The target is Double zinc ribbon domain-containing protein, possibly a single domain of it.

Target sequence: MVHVLDFLLPPRCGGCRRIGSWLCGGCRARIRHLEEPLCRRCGVELPSARRECGCRARLKSLSRLRSAVAYEGPIERAVHRFKYEGWRRLAVPLAMLIAERLAVEGVSAPWVVSVPLHPQRLGQRGFNQAELLARELRRRLALGSPAGVLVRTRPNPPQVGQDRKRRFENVAGAFVWKGGAIEAESILLVDDVATTGATLDACASALRAAGSGPVTGVSVARVNV

Starting minibinder sequence: MKRTEEERNARSLRKLYREALRDSRALRRAGGRAYRRAVAWRKFAGKALLDALRRDLAEAEARGDRRRARRVRRQLRRLRRSMRRQ

Computed backbone of the complex, before any changes:
């Protein structure tokens, strides 16, 4: 009976909860896209005169980090429901935001890899949001993944209130590639939200050590500090 | 016979390109950043479809499937023509 009822329930908007779609036209119109000028490496919005935000010293393994939209308004609500309320179908419209950012940036790669959850958190939550996004990107864009899996080997410490240096230190060495060598192919490395990019850079380090080509980090949303 | 992965990918990307083309046309009068994003998306989808059709053709030729190969060649010609008109 529960399966039948779940099958019959209409979609609700992740932004406003209105029935009809997973991300309605009204909420889509209120999304704030990140606009040029952007930092060439980490993709944060810059004052018009600047070219960089100083992130180069910290983002050592990513070739580039890009986020589709600002973490605010309907996106903040949709990401929260995606992460914490089990709204797995939100992967569909949220992955499309990433795909559209890639198009604007002219970025392509044959492989898509997700940022992993630690096994303990995966057991508690039941799914990895980044993997749901990566699967949608692979499906929509006819892309693949290398043979293997990126795993998180340490729990993520609480990062609320930490400065940027501590965030990078906390994740250094926390990821390993389990699989054969990755032949020099470019990788899209996917997460749902980026703040400093520390997690994405640590994942990129593991992929580079396994032999990958350039790693572009992408996220649905960017926290603007 | 069931469609192969390459046939399914090409079919899916044709739908994506048609939607992208429609959306960019609908925003042309409005212009601005929304229009420019729609154009970038259409160009990206067109390139992805072109690559998928090339793979579909290569598979059809490798299998000796002449009817499929002719169909894909027509789709490639139509796509190239569509992309030039934009």
């Amino acid at each position: 009976m529960v399966h039948v009822l779940d099958f019959l329930l209409p979609p609700r908007c992740g932004g406003c909860r209105r029935i009809g779609s997973w991300l309605c036209g009204g909420c889509r119109a209120r999304i704030r896209h990140l606009e040029e000028p952007l930092c060439r490496r980490c993709g944060v919005e810059l004052p018009s005169a600047r070219r960089e935000c100083g992130c180069r010293a910290r983002l050592k393994s990513l070739s580039r980090l890009r986020s589709a939209v600002a973490y605010e308004g309907p996106i903040e609500r949709a990401v929260h429901r995606f992460k914490y309320e089990g709204w797995r179908r939100l992967a569909v419209p949220l992955a499309m935001l990433i795909a559209e950012r890639l198009a604007v940036e002219g970025v392509s790669a044959p492989w898509v890899v997700s940022v992993p959850l630690h096994p303990q958190r995966l057991g508690q939550r039941g799914f990895n949001q980044a993997e749901l996004l990566a699967r949608e990107l692979r499906r929509r864009l006819a892309l693949g993944s290398p043979a293997g899996v990126l795993v998180r080997t340490r729990p993520n410490p609480p990062q609320v209130g930490q400065d940027r240096k501590r965030r990078f230190e906390n994740v250094a060495g926390a990821f390993v590639w389990k699989g054969g060598a990755i032949e020099a192919e470019s990788i899209l490395l996917v997460d749902d939200v980026a703040t400093t990019g520390a997690t994405l850079d640590a994942c990129a380090s593991a992929l580079r050590a396994a032999g990958s080509g350039p790693v572009t980090g992408v996220s649905v949303a960017r926290v603007n500090v | 016979m069931k469609r192969t992965e390459e046939e399914r990918n090409a079919r899916s990307l044709r739908k994506l390109y048609r939607e992208a083309l429609r959306d960019s046309r609908a925003l042309r009068r409005a212009g601005g950043r929304a229009y420019r994003r729609a154009v970038a998306w259409r160009k990206f989808a067109g390139k992805a479809l072109l690559d998928a059709l090339r793979r579909d053709l290569a598979e059809a030729e490798a299998r000796g499937d002449r009817r499929r190969a002719r169909r894909v060649r027509r789709q490639l010609r139509r796509l190239r023509r569509s992309m030039r008109r934009q």

All structures and binding changes here are computed predictions, not measurements.

## Trial 1

The edits are L13A/R33A/W41F/F44H. Binder L13 rests against target L141, R33 forms a salt bridge with E35, W41 covers M96, A99, E100, A103 and L141, and F44 meets A103 and L141. Predicted binding to the target shows a large loss relative to the starting design, which stays. The variant cannot be placed reliably. Shrinking three hydrophobic side chains while removing a charge pair probably costs too much, though no one edit can be blamed.

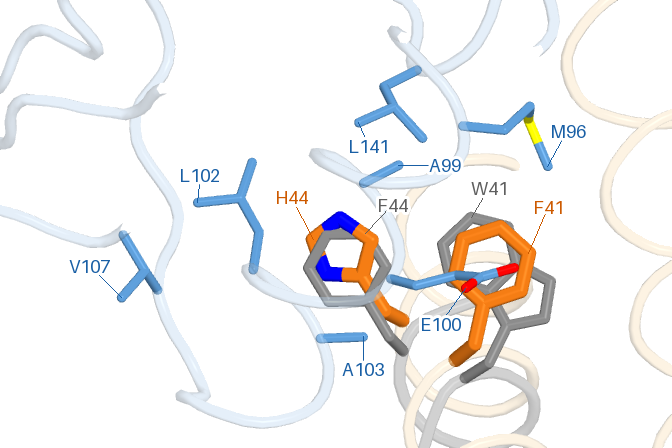
W41F/F44H near target M96, A103 and L141, with old side chains gray, new ones orange and target residues blue. These views use one predicted model apiece and draw its polar contacts as dashes; some don't hold up in repeat predictions, and the text doesn't count them.

## Trial 2

F44R replaces the ring on binder helix 2 that contacts target A103 and L141. The variant is expected to fall short of the starting design and is dropped. The binder docks differently, with R44 forming salt bridges to target E36 and E105, touching V104 and lying near the like-charged R101. A charge likely suits the original nonpolar site poorly.

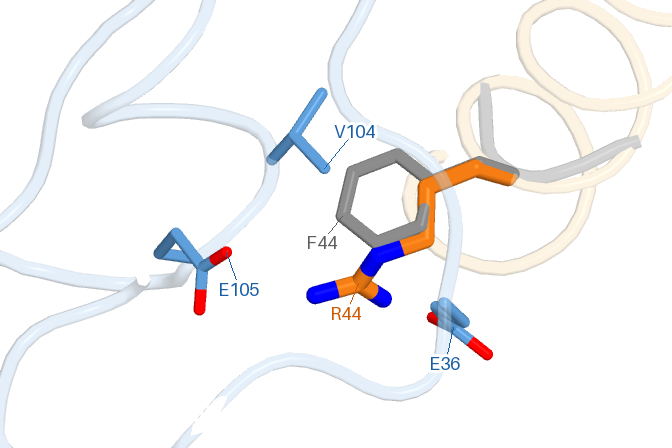
F44R with target E36, V104 and E105, the old binder laid onto the new pose.

## Trial 3

F44Y/R55H adds a hydroxyl to that same ring and replaces a helix 2 arginine with no stable target contact. This leaves the binder much weaker in the prediction, so the starting design stays. No dependable pose emerges, and the earlier contacts do not explain why.

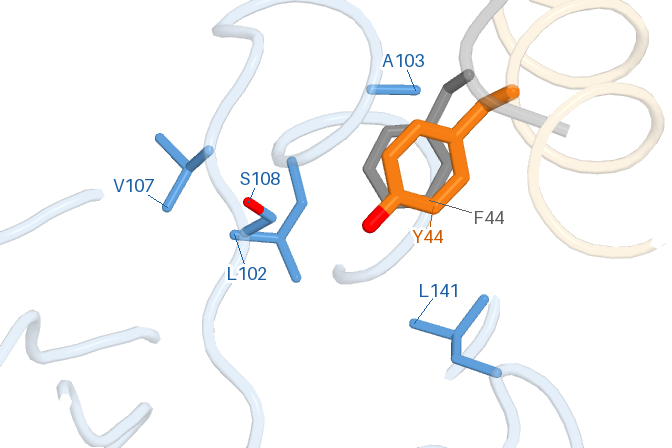
F44Y beside target L102, A103, V107 and L141.

## Trial 4

A48K lengthens a helix 2 residue that has no lasting contact with the target. Predicted outcome: a gain of affinity, and A48K is carried forward. K48 hydrogen-bonds to S108 in a target loop. Lysine's reach probably lets it span a gap that alanine cannot.

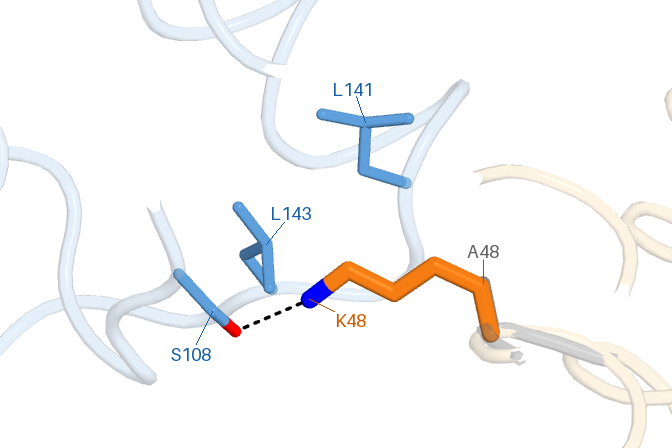
A48K near target S108, L141 and L143.

## Trial 5

The binder is changed by N9Q/S12A/K47D/K48A. On helix 1, N9 contacts target A142 and S12 grazes R139; on helix 2, K47 has no regular partner and K48 bonds to S108. What follows for modelled binding is severe impairment against the best design so far, and the edits are discarded. The pose is uncertain. Undoing the lysine gain may contribute, but the edits cannot be separated.

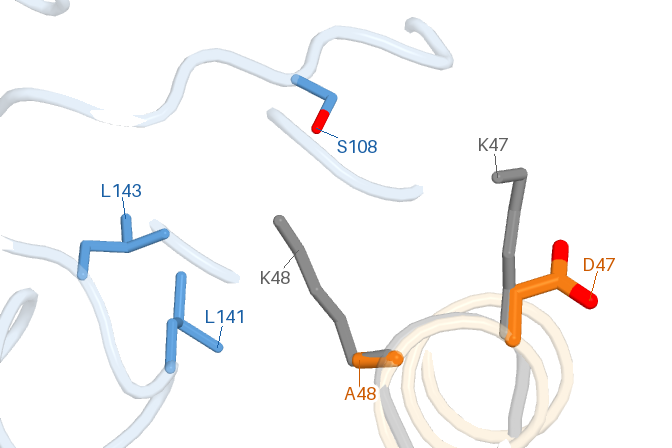
K47D/K48A near target S108, L141 and L143, the variant laid onto the earlier pose.

## Trial 6

R33Q/R37K alters two helix 2 arginines: R33 lies against target E35, while R37 forms a salt bridge with E35 and contacts target H33. Computed binding shows a large loss relative to the best design so far, and neither edit is kept. No trustworthy complex forms. Glutamine is neutral and lysine offers fewer hydrogen-bonding options than arginine, so the hold on E35 may loosen.

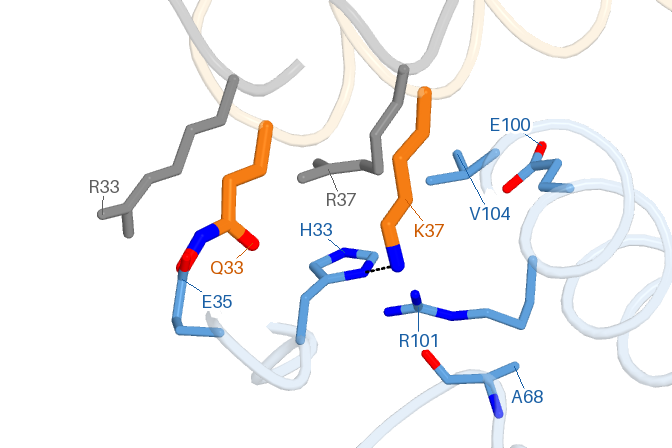
R33Q/R37K near target H33, E35, E100 and V104.

## Trial 7

S12N changes the helix 1 serine that grazes target R139. The variant is expected to surpass the best design so far, and S12N is carried forward. N12 still only brushes R139, while binder L13 and W41 lose their close contact with target L141, and K48 loses its bond to S108. The contacts do not explain the gain, but they suggest that this bond is dispensable.

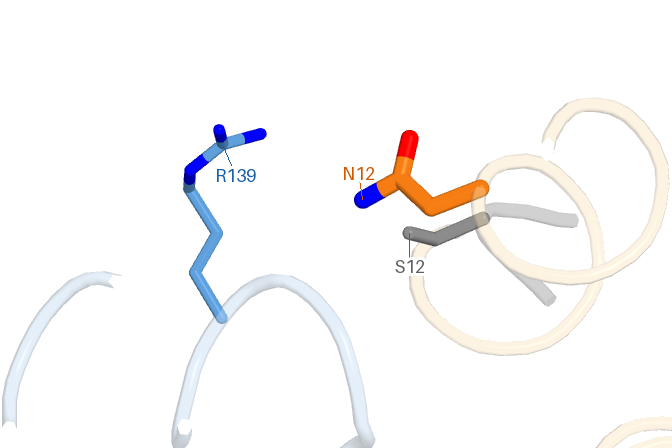
S12N beside target R139.

## Trial 8

R33N/F44I replaces the arginine now paired with target E35 and the ring against A103 and L141. The pair leaves the binder a much weaker predicted partner and is dropped. Its placement is unresolved. Asparagine cannot make a salt bridge and isoleucine lacks the ring's broad face; either could matter.

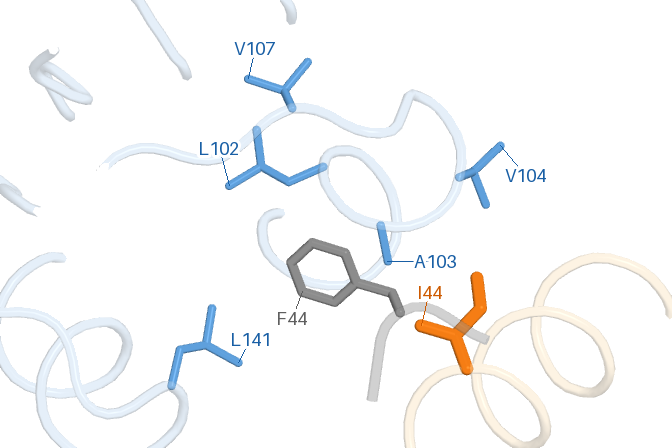
F44I among target L102, A103, V107 and L141.

## Trial 9

The edits are R33S/A34R/K48A/Q86S. Binder R33 pairs with target E35, and K48 skims S108, L141 and L143; A34 and the terminal Q86 have no stable contacts. Predicted outcome: a loss of affinity, so the best design so far stands. S33 hydrogen-bonds to E35, the other new residues engage nothing consistently, and W41 loses target A103. A neutral hydrogen bond may be a poor substitute for the salt bridge, although removing K48 could also count.

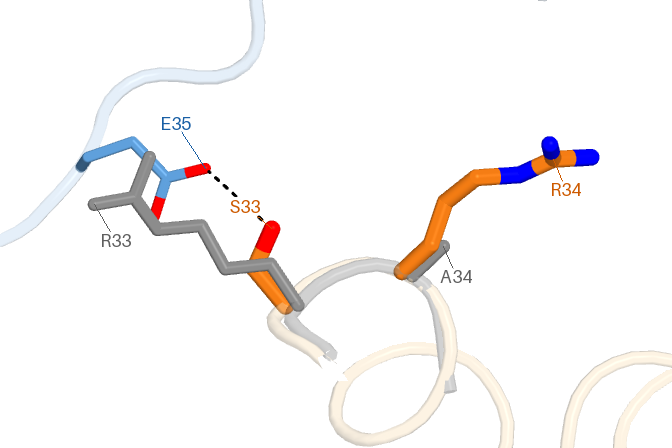
R33S/A34R near target E35.

## Trial 10

The binder is changed by F44K, at the ring facing target A103 and L141. What follows for predicted binding is severe impairment, and the edit is discarded. No reliable pose is found. Together with F44R, this single edit suggests that the nonpolar site resists a positive charge.

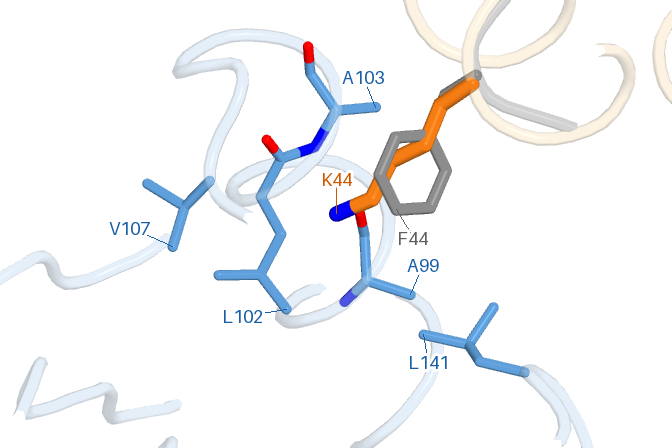
F44K near target L102, A103, V107 and L141, the variant laid onto the earlier pose.

## Trial 11

L16W enlarges a helix 1 leucine in light contact with target M96, R140 and L141. Computed binding shows a large loss relative to the best design so far, so leucine stays. The variant has no convincing placement. Tryptophan is probably too bulky here, even though leucine makes only loose contact.

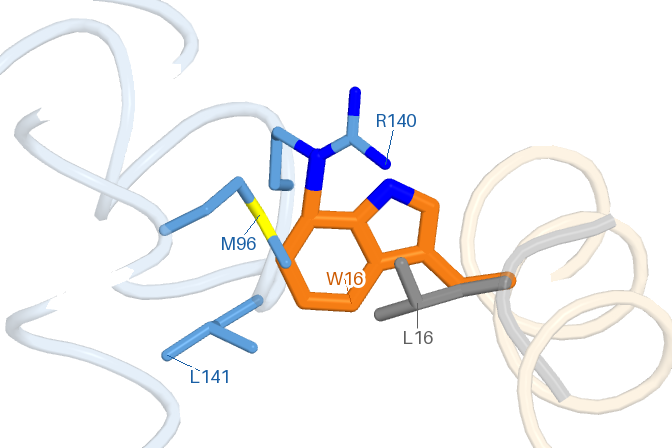
L16W near target M96, R140 and L141.

## Trial 12

The edits are L13R/A40V/F44L/R55K. Binder L13 skims target R140, L141 and A142, A40 sits against V104, F44 meets A103 and L141, and R55 grazes A142. The variant is expected to fall far short of the best design so far and is dropped. Its pose is undetermined. A new positive charge near target R140 and the loss of the ring are both plausible causes.

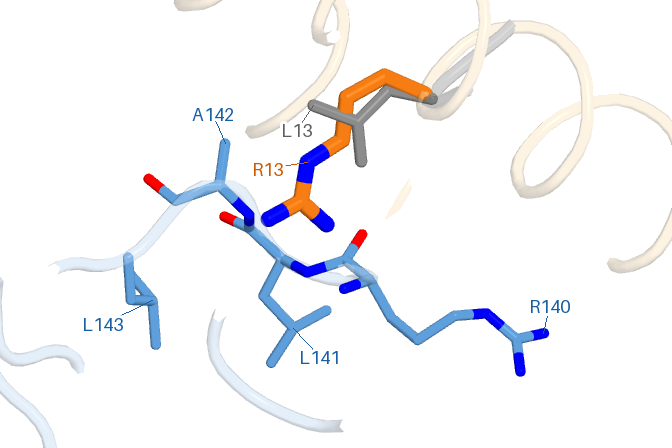
L13R near target R140, L141 and A142, the variant laid onto the earlier pose.

## Trial 13

L13K/L16N/R37F/F44P replaces both leucines near target L141, the arginine contacting target H33 and E35, and the ring against A103 and L141. These edits leave the binder much weaker in the prediction, and none is kept. No credible complex results. Hydrophobic contacts and a salt bridge are given up together, and proline may also distort helix 2.

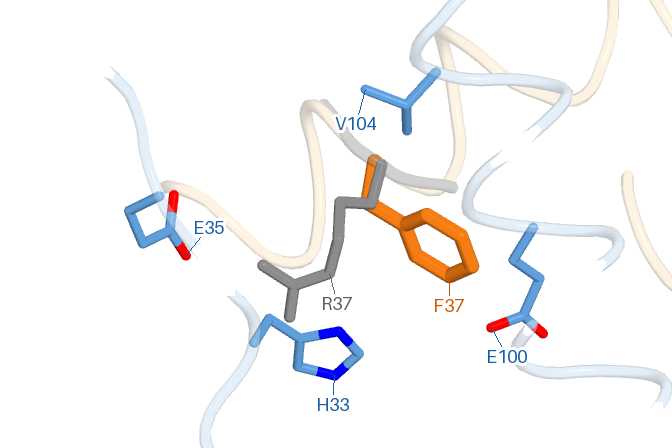
R37F near target H33, E35, E100 and V104, the variant laid onto the earlier pose.

## Trial 14

The edits are N9H/R33S/A40V/K48R. Binder N9 contacts target A142, R33 pairs with E35, A40 meets V104, and K48 skims S108, L141 and L143. Predicted outcome: a large loss of affinity, and the edits are discarded.

H9 retains A142, V40 contacts A103 and V104, R48 hydrogen-bonds to the L141 backbone, and binder L13 closes on L141 and A142. However, S33 makes no lasting contact and R37 also loses its salt bridge to target E35. Losing both charge pairs may outweigh the added contacts.

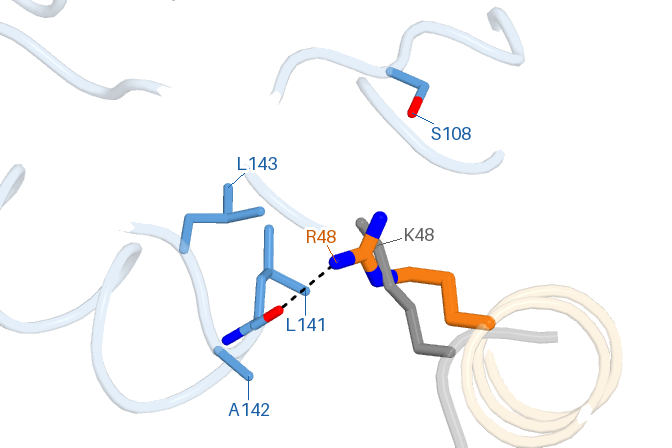
K48R near target S108, L141, A142 and L143.

## Trial 15

The binder is changed by F44Y/A45V. F44 contacts target A103 and L141, while neighbouring A45 has no regular partner. What follows for predicted binding is enhancement over the best design so far, and both edits are carried forward.

Y44 keeps the ring's contacts, adds target L102 and hydrogen-bonds to the V107 backbone. V45 makes no stable contact, and W41 regains target L141. Tyrosine plausibly suits a nonpolar site bordered by exposed loop backbone. Yet F44Y also appears in the heavy predicted loss of trial 3, so the accompanying edits or the background must matter.

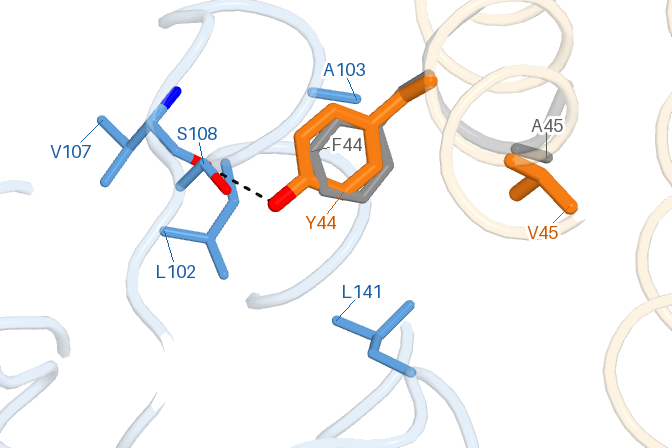
F44Y/A45V near target L102, A103, V107 and L141.

## Trial 16

N9M/R37L makes two polar positions hydrophobic. Binder N9 contacts target A142, while R37 hydrogen-bonds to H33, touches V104 and pairs with E35. Modelled binding shows a large loss relative to the best design so far, and the pair is dropped. The binder cannot be positioned with confidence. Leucine can make neither of arginine's polar interactions, a likely cost, though N9M may contribute.

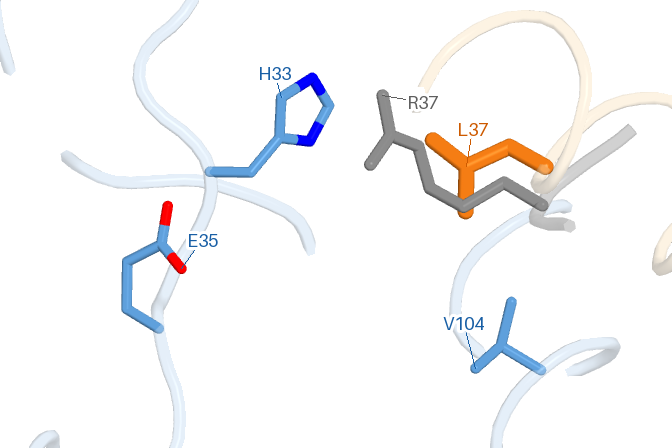
R37L near target H33, E35 and V104.

## Trial 17

The edits are D23E/R25E/W41L/L49Y. Binder W41 covers target M96, A99, E100 and L141; D23 and R25 on helix 1 and L49 on helix 2 have no stable target contacts. The variant is expected to surpass the best design so far, and all four edits are carried forward.

L41 contacts target M96, A99 and A103, while the other new residues still have no regular partner. Binder L13 gains L141 and A142, and L16 gains M96. The smaller side chain at 41 may let helix 1 settle closer, but W41L is not tested alone.

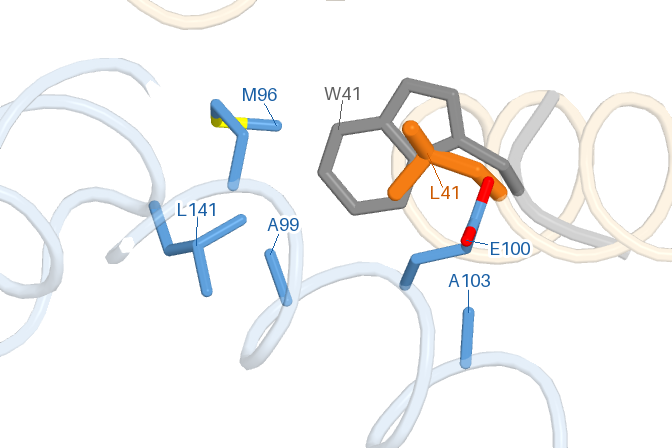
W41L among target M96, A99, E100, A103 and L141.

## Trial 18

L16V shortens the leucine now resting against target M96 and R140. It leaves the binder about equally good in the prediction and is not carried forward. V16 keeps R140 but loses M96, and binder Y44 loses target L141. Position 16 seems to tolerate shrinking better than enlargement.

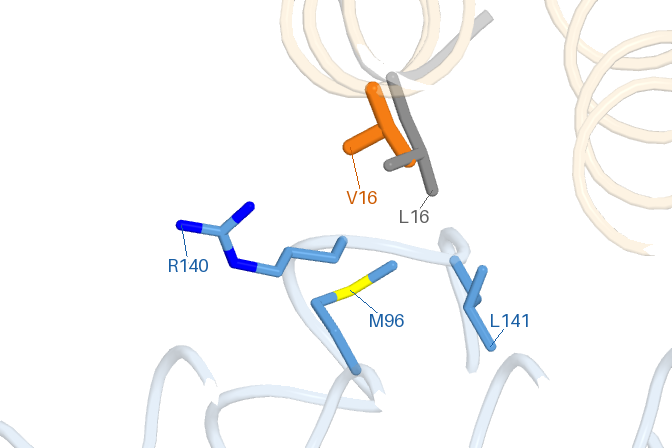
L16V near target M96, R140 and L141.

## What the predictions favor

The best design overall comes from trial 17 and carries S12N/D23E/R25E/W41L/F44Y/A45V/A48K/L49Y. It is predicted to bind far better than the start, with a confidently modelled interface.

Final sequence: MKRTEEERNARNLRKLYREALRESEALRRAGGRAYRRAVALRKYVGKKYLDALRRDLAEAEARGDRRRARRVRRQLRRLRRSMRRQ

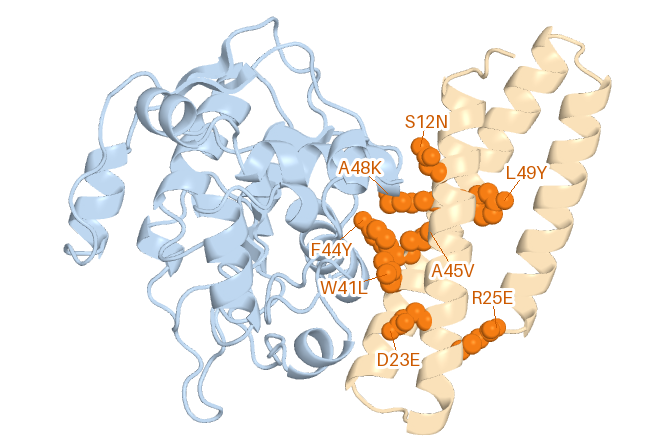
The final complex, with the target pale blue, the binder pale orange and side chains that differ from the start as orange spheres.

The predictions favor a hydrophobic centre on binder helix 2. Alanine at 40 sits against target A103 and V104, and leucine at 41 meets M96, A99 and A103. Position 44 appears to want an aromatic ring: in the final design, tyrosine contacts target L102, A103, V107 and L141 and bonds to the V107 backbone.

Helix 1 extends that surface with modestly sized hydrophobic residues, L13 against target L141 and A142, and L16 against M96 and R140, where valine serves about as well. Binder N9 contacts target A142, and asparagine is favored over serine at 12 for reasons that remain unclear.

Around this centre, the predictions favor long, charged side chains. Binder R33 and R37 both pair with target E35, and R37 also pairs with E100 and hydrogen-bonds to H33. Binder E19 pairs with target R140, and K48, favored over alanine, ends up against L141.

The clearest things to avoid are a positive charge at binder position 44 and tryptophan at 16, each a predicted loss on its own. Replacing R33 or R37 also looks risky: every variant that does so is predicted to bind worse, though each carries more than one edit.